# Binding a bacterial thioredoxin family protein with a helical minibinder

How can a small protein hold a surface that mixes greasy side chains, charges and exposed backbone? Burying nonpolar atoms is favorable, but any polar group buried with them gives up water and needs a new partner. That was the problem posed by this site on a thioredoxin family protein from Bowmanella yangjiangensis.

Target sequence: MREITSYEEFKTLSAERNQLLVYLTASWCGPCKSFSPVMEKVSDAFTSILTTVKVDVDKIPEVSANFKVRSVPTLLMVENGNAVEGMVGTQSYETVSRWLMSNVLVY

Starting binder, 83 residues: SRQERAILSLFERLAALTFRELREGFTKESVDEVGRIQNRFRALGVPPEIVRGQKRAFYRDPEAARAAIPEVVQEAMRAIAAQ

All structures here were models, and every effect on binding should be read as a prediction drawn from them.

The site comprised the target's helical residues around F46 and M101, the strand residues E79 and E85, and loop segments including the tail from V104 to Y107. The binder met it mainly with helices 2 and 3 and the loop after helix 1. Each mutant was built from, and compared with, the best design up to that point, called the working design. All mutations were in the binder.

## 1. F26→Y and R52→N

Predicted affinity fell sharply with F26→Y and R52→N. In the starting design, loop residue F26 lay against the target's S97, R98 and M101, and its backbone hydrogen-bonded to target Y93. R52, in helix 3, formed a salt bridge with target E79 and touched N103 and L105. The mutant could not be placed on the target with confidence, so its contacts were unknown. Either the added hydroxyl or the lost charge might have been responsible.

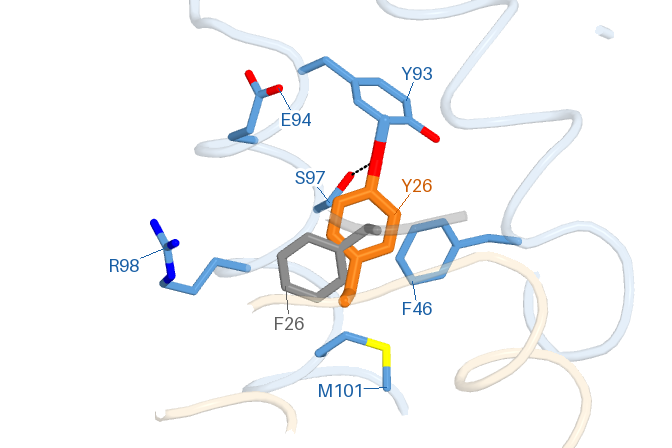
F26→Y near target Y93, S97, R98 and M101, with the old side chain gray, the new one orange and target residues blue. Each close-up shows one of several predicted models, with close polar atoms joined by dashes; the text counts only contacts that most of the models share.

## 2. N39→Q

N39→Q was expected to help. Asparagine at this helix 2 position had no lasting contact, whereas glutamine rested against target V106, probably because its extra methylene extended its reach. Binder R56 also gained a salt bridge with target E85, while binder F41 drew away from target Y107. This mutant became the working design.

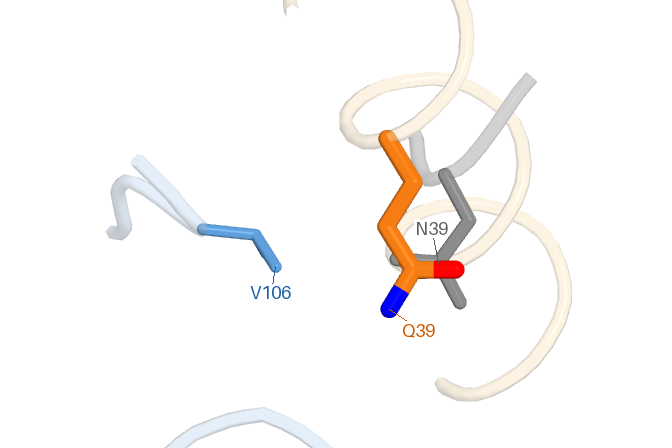
N39→Q beside target V106.

## 3. V31→P, D32→A and R56→I

Together, V31→P, D32→A and R56→I were predicted to be strongly deleterious. In helix 2, V31 had nestled among the target's A45, F46, I49 and M101; proline kept only F46 and I49. Alanine could not make D32's hydrogen bond to target S48. In helix 3, isoleucine gave up R56's salt bridge with target E85 and hydrogen bond to N103. Proline can also distort a helix, so several explanations remained open.

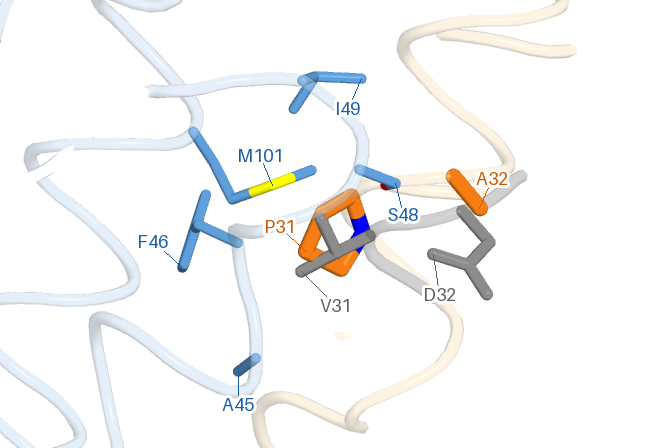
V31→P and D32→A with target A45, F46, S48, I49 and M101.

## 4. F41→L and K55→A

Predicted binding was improved by F41→L and K55→A, and both were carried forward. F41, in helix 2, had only grazed target Y107, and leucine made no lasting contact. K55, in helix 3, had hydrogen-bonded to the target backbone at M101 and V104, bonds that alanine could not form. Meanwhile, binder R42 shifted from target Y107 to V106, bonding to its backbone. The contacts did not readily explain the gain, though the lysine's bonds may not have repaid the cost of stripping water from its charge.

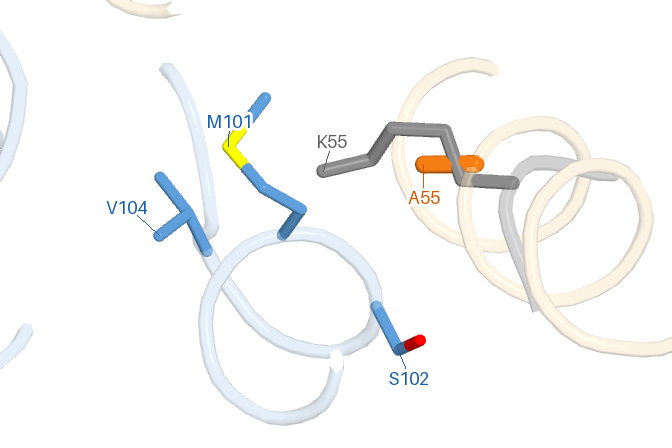
K55→A near target M101, S102 and V104.

## 5. Q38→L

The Q38→L mutant was much less likely to bind, by the model. Glutamine in helix 2 had lain against target V106; leucine met Y107 instead, and the whole binder shifted. Binder V31 lost target M101, and binder Q39 lost V106. Although V106 is hydrophobic, the backbone around it is polar, which may have made an amide the better neighbor.

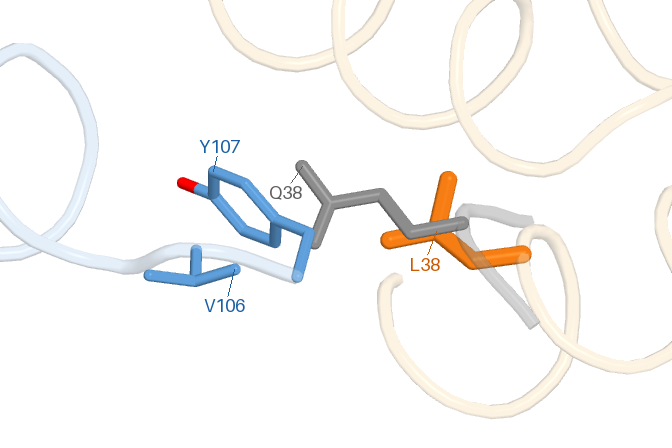
Q38→L with target V106 and Y107.

## 6. F26→L, Y59→D and R60→Q

A large drop in predicted affinity followed F26→L, Y59→D and R60→Q. Leucine at 26 touched the target's F46, S97 and M101 but lost R98 and the bond to Y93. Y59, in helix 3, had covered target R98 and M101; aspartate formed a salt bridge with R98 but left M101. Position 60 lost only a glancing contact with R98. The new charge pair apparently could not make up for removing two aromatic rings, whose separate contributions were unresolved.

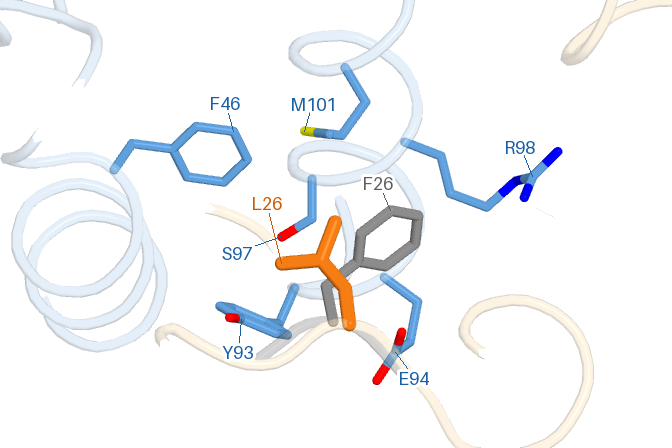
F26→L among target F46, Y93, S97, R98 and M101.

## 7. A57→I and R60→K

A57→I with R60→K was expected to hurt. Both lay in helix 3, where position 57 had no stable contact before or after and position 60 continued to skim target R98. Elsewhere, binder R52 lost its salt bridge with target E79, and binder Q39 and R42 lost interactions with target V106. The effect therefore seemed indirect, and the local contacts did not reveal its cause.

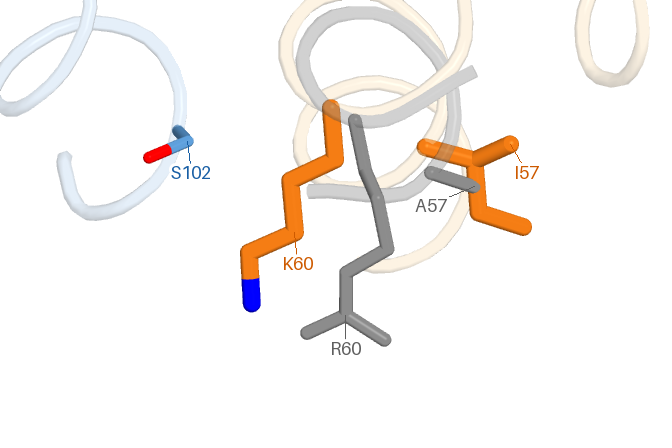
A57→I and R60→K, shown with target S102.

## 8. E21→Q, R42→K and G53→S

Predicted affinity rose with E21→Q, R42→K and G53→S, giving a new working design. Position 21, in helix 1, still only brushed target M101, and position 53, in helix 3, remained out of contact. In helix 2, R42 had engaged target V106, whereas K42 lay against Y107 and bonded to it through the binder's backbone. Binder Q38 now hydrogen-bonded to the target backbone at V104 and V106. A better fit to the tail was plausible, as was a steadier helix after replacing glycine, but no one mutation could be credited.

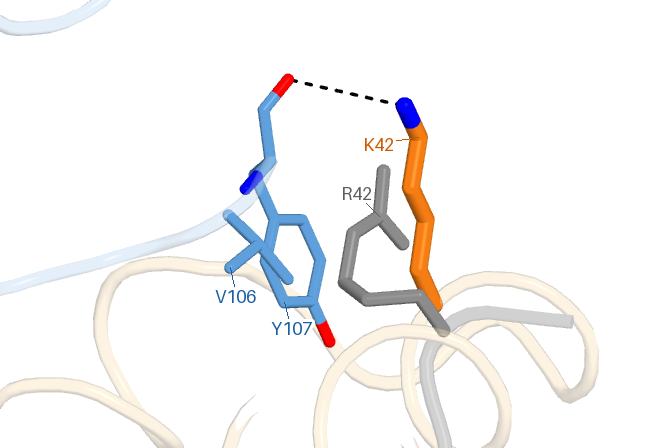
R42→K beside target V106 and Y107.

## 9. Q21→L and F26→Q

With Q21→L and F26→Q, predicted binding was greatly reduced. Leucine at 21 made fuller contact with target M101, but glutamine at 26 held none of the ring's contacts with target Y93, S97, R98 and M101. Binder Y59 also lost its backbone hydrogen bond to target R98. Extra nonpolar contact from helix 1 did not appear to replace what the loop had supplied.

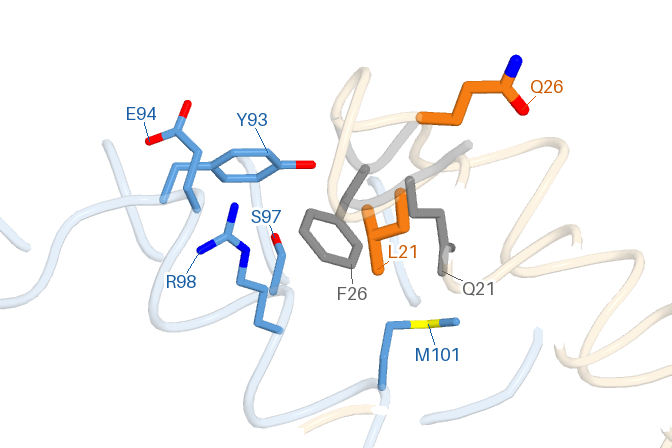
Q21→L and F26→Q near target Y93, S97, R98 and M101.

## 10. G35→F and L41→M

The pair G35→F and L41→M was predicted to be highly deleterious. G35, in helix 2, had scarcely touched the target's I49 and V106, and phenylalanine pressed against both. Position 41 stayed marginal to target Y107. Binder Q38, about a helical turn from 35, lost its bonds to the target backbone and its contact with L105. The new ring may have crowded the helix against the tail.

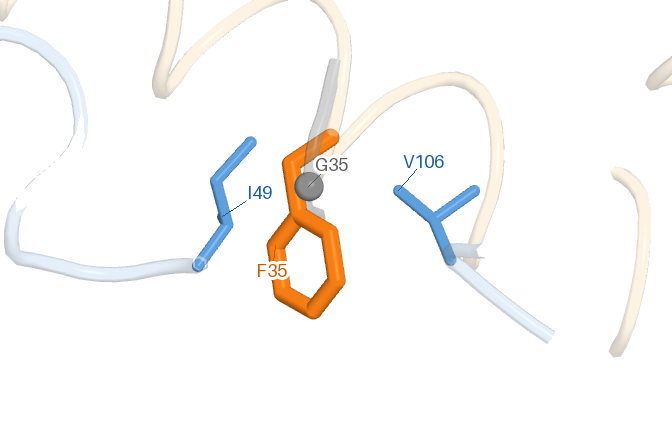
G35→F with target I49 and V106.

## 11. D32→E

Predicted binding was essentially unchanged by D32→E. The longer acid lost aspartate's hydrogen bond to target S48, while binder K28 gained a salt bridge with target D44. Either these changes offset each other or the original bond was worth little, as is common where water competes. The working design kept D32.

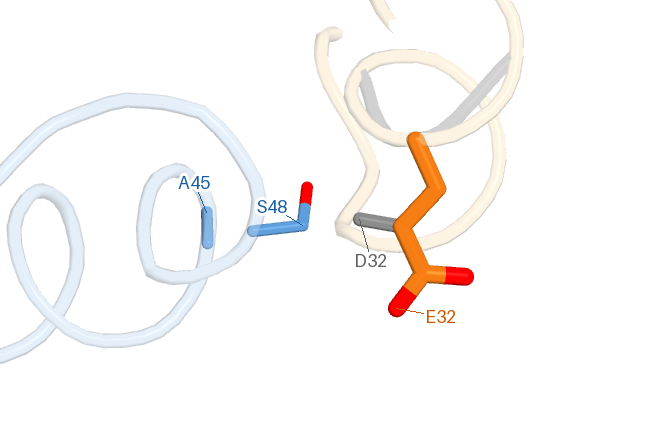
D32→E near target A45 and S48.

## 12. F26→Q

On its own, F26→Q made predicted affinity fall steeply. This time glutamine touched the target's F46, S97 and M101, but the contact with R98 and the bond to Y93 were gone. Binder Y59 again lost its bond to target R98. This mutant isolated position 26, suggesting that a flexible polar side chain could not substitute for a broad nonpolar ring, even when it reached the same patch.

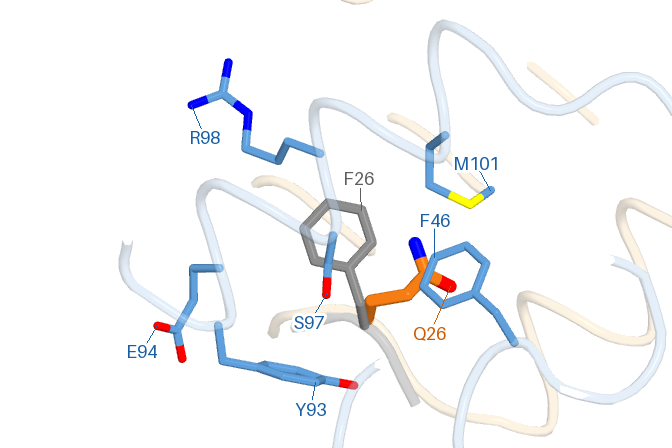
F26→Q among target F46, Y93, S97, R98 and M101.

## 13. L22→Y, V31→W and V51→F

By the model, a mutant carrying L22→Y, V31→W and V51→F was far less likely to bind. Tyrosine in helix 1 kept leucine's contact with target R98. Tryptophan at 31 reached target A45 and S97 but lost I49, and binder V34 came off target M101. In helix 3, phenylalanine lost V51's contacts with target L105 and Y107. The larger rings probably overfilled spaces suited to valine, though the blame could not be divided.

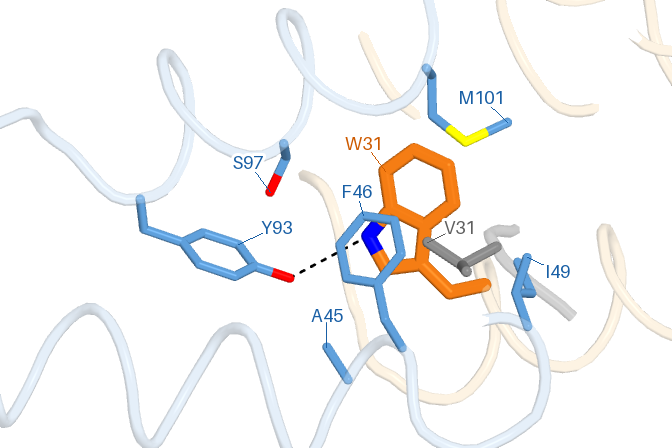
V31→W with target A45, F46, I49, S97 and M101.

## 14. G35→A and L41→Y

G35→A and L41→Y reduced predicted binding. Alanine's methyl group met target I49, which glycine had hardly reached, and tyrosine, like leucine, only grazed target Y107. Binder K42 lost its backbone bond to that residue. As with phenylalanine, added contact at 35 accompanied a poorer prediction, hinting at limited room, but position 41 had changed both times.

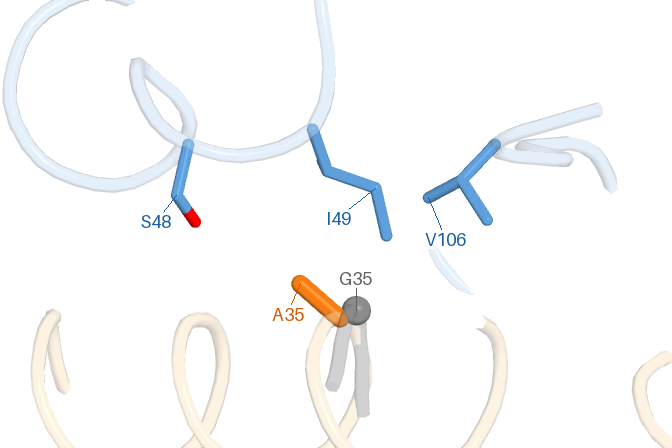
G35→A near target S48, I49 and V106.

## 15. K42→N and P48→W

The combination of K42→N and P48→W was expected to hurt badly. Asparagine lost lysine's hold on target Y107. In helix 3, P48 had rested on the target's L105 and Y107, whereas tryptophan lay on V106 and Y107. Binder Q38 lost its bonds to the tail backbone. Too little reach at 42, too much bulk at 48, or both could have unseated the tail.

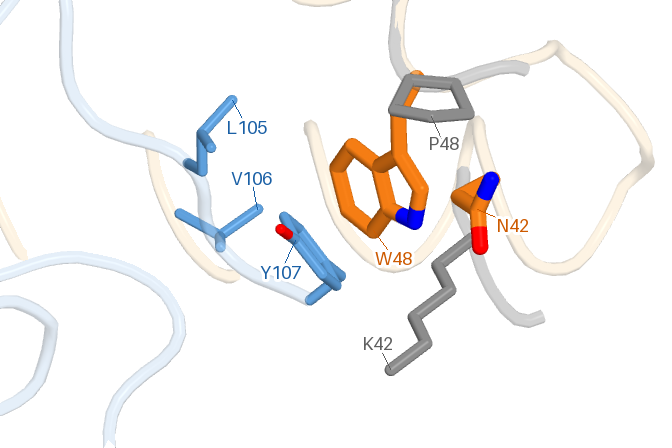
K42→N and P48→W with target L105, V106 and Y107.

## 16. K42→W

K42→W was predicted to be roughly neutral, and it was not kept. Tryptophan preserved the contact with target Y107, though the backbone bond to it disappeared, as did binder Q38's bonds to the target backbone. Position 42 thus did not seem to need a charge. The Q38 bonds were apparently dispensable here too, so their loss alone was an incomplete explanation for earlier declines.

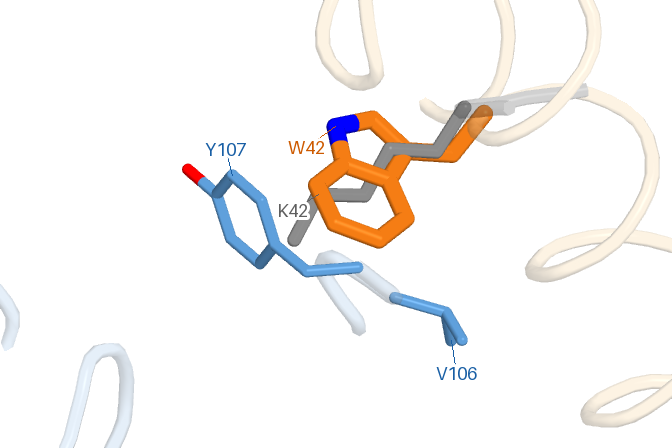
K42→W beside target V106 and Y107.

## 17. D32→L

Predicted affinity held about level with D32→L. Leucine lay against target S48 in place of aspartate's hydrogen bond, and binder K28 again paired with target D44. With both an acid and a hydrocarbon tolerated, position 32 looked permissive. The working design stayed as it was.

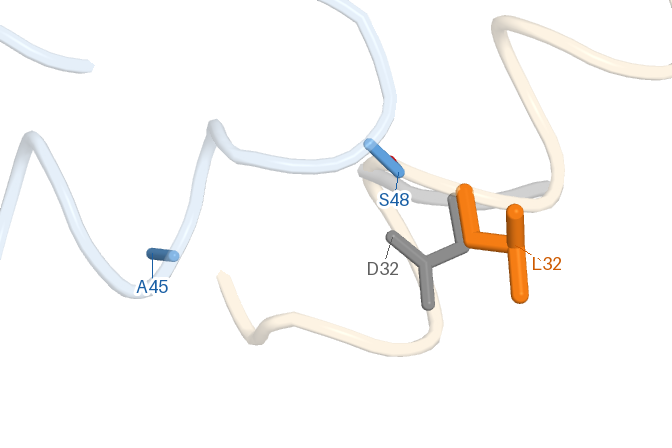
D32→L near target A45 and S48.

## 18. Q38→N and L41→F

Q38→N with L41→F lowered predicted affinity. Asparagine still touched target V106, but lost L105 and the bonds to the backbone of V104 and V106, probably because it was too short. Phenylalanine gained contact with target Y107, while binder Q39 lost V106 and binder K42 lost its bond to Y107. The result was consistent with a preference for glutamine at 38, without isolating it.

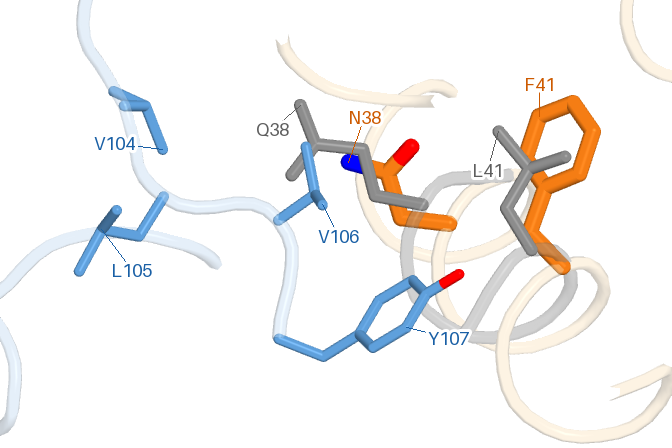
Q38→N and L41→F along target V104, L105, V106 and Y107.

## What the predictions favored

The best design overall was mutant 8, which carried E21→Q, N39→Q, F41→L, R42→K, G53→S and K55→A. Its predicted binding was far better than that of the starting design, and its interface was modeled with confidence.

Final binder: SRQERAILSLFERLAALTFRQLREGFTKESVDEVGRIQQRLKALGVPPEIVRSQARAFYRDPEAARAAIPEVVQEAMRAIAAQ

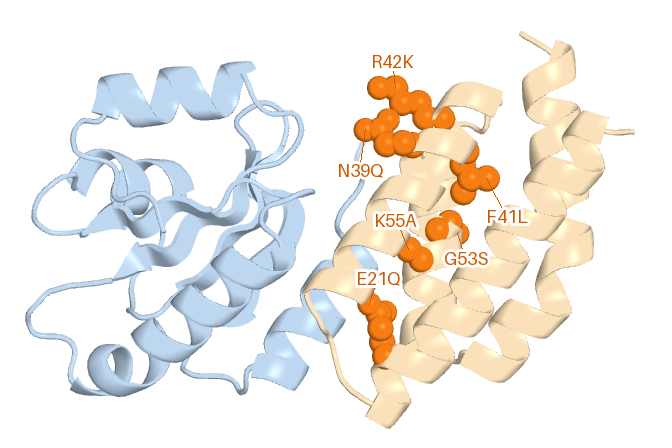
The final complex, with the target pale blue, the binder pale orange and side chains that differ from the start as orange spheres.

Around the target's R98 and M101, the predictions favored nonpolar cover, above all from binder F26, supported by L22, V34 and Y59. Binder V31 supplied a compact hydrophobic side chain against target F46 and I49. Along the target's tail, the models preferred glutamine at binder positions 38 and 39, a long or large side chain at 42 to meet Y107, and compact P48 and V51 against L105 and Y107. Binder R52 and R56 answered the charges of target E79 and E85, although neither was tested alone. Position 32 tolerated different chemistries.

The clearest changes to avoid, each tested singly, were glutamine at binder position 26 and leucine at 38. Combined mutants also argued, less directly, against proline at 31 and added bulk at 31, 35, 48 and 51. Overall, the predictions favored an aromatic ring on the target's helical patch, glutamines beside its tail, and small side chains where the two proteins came close.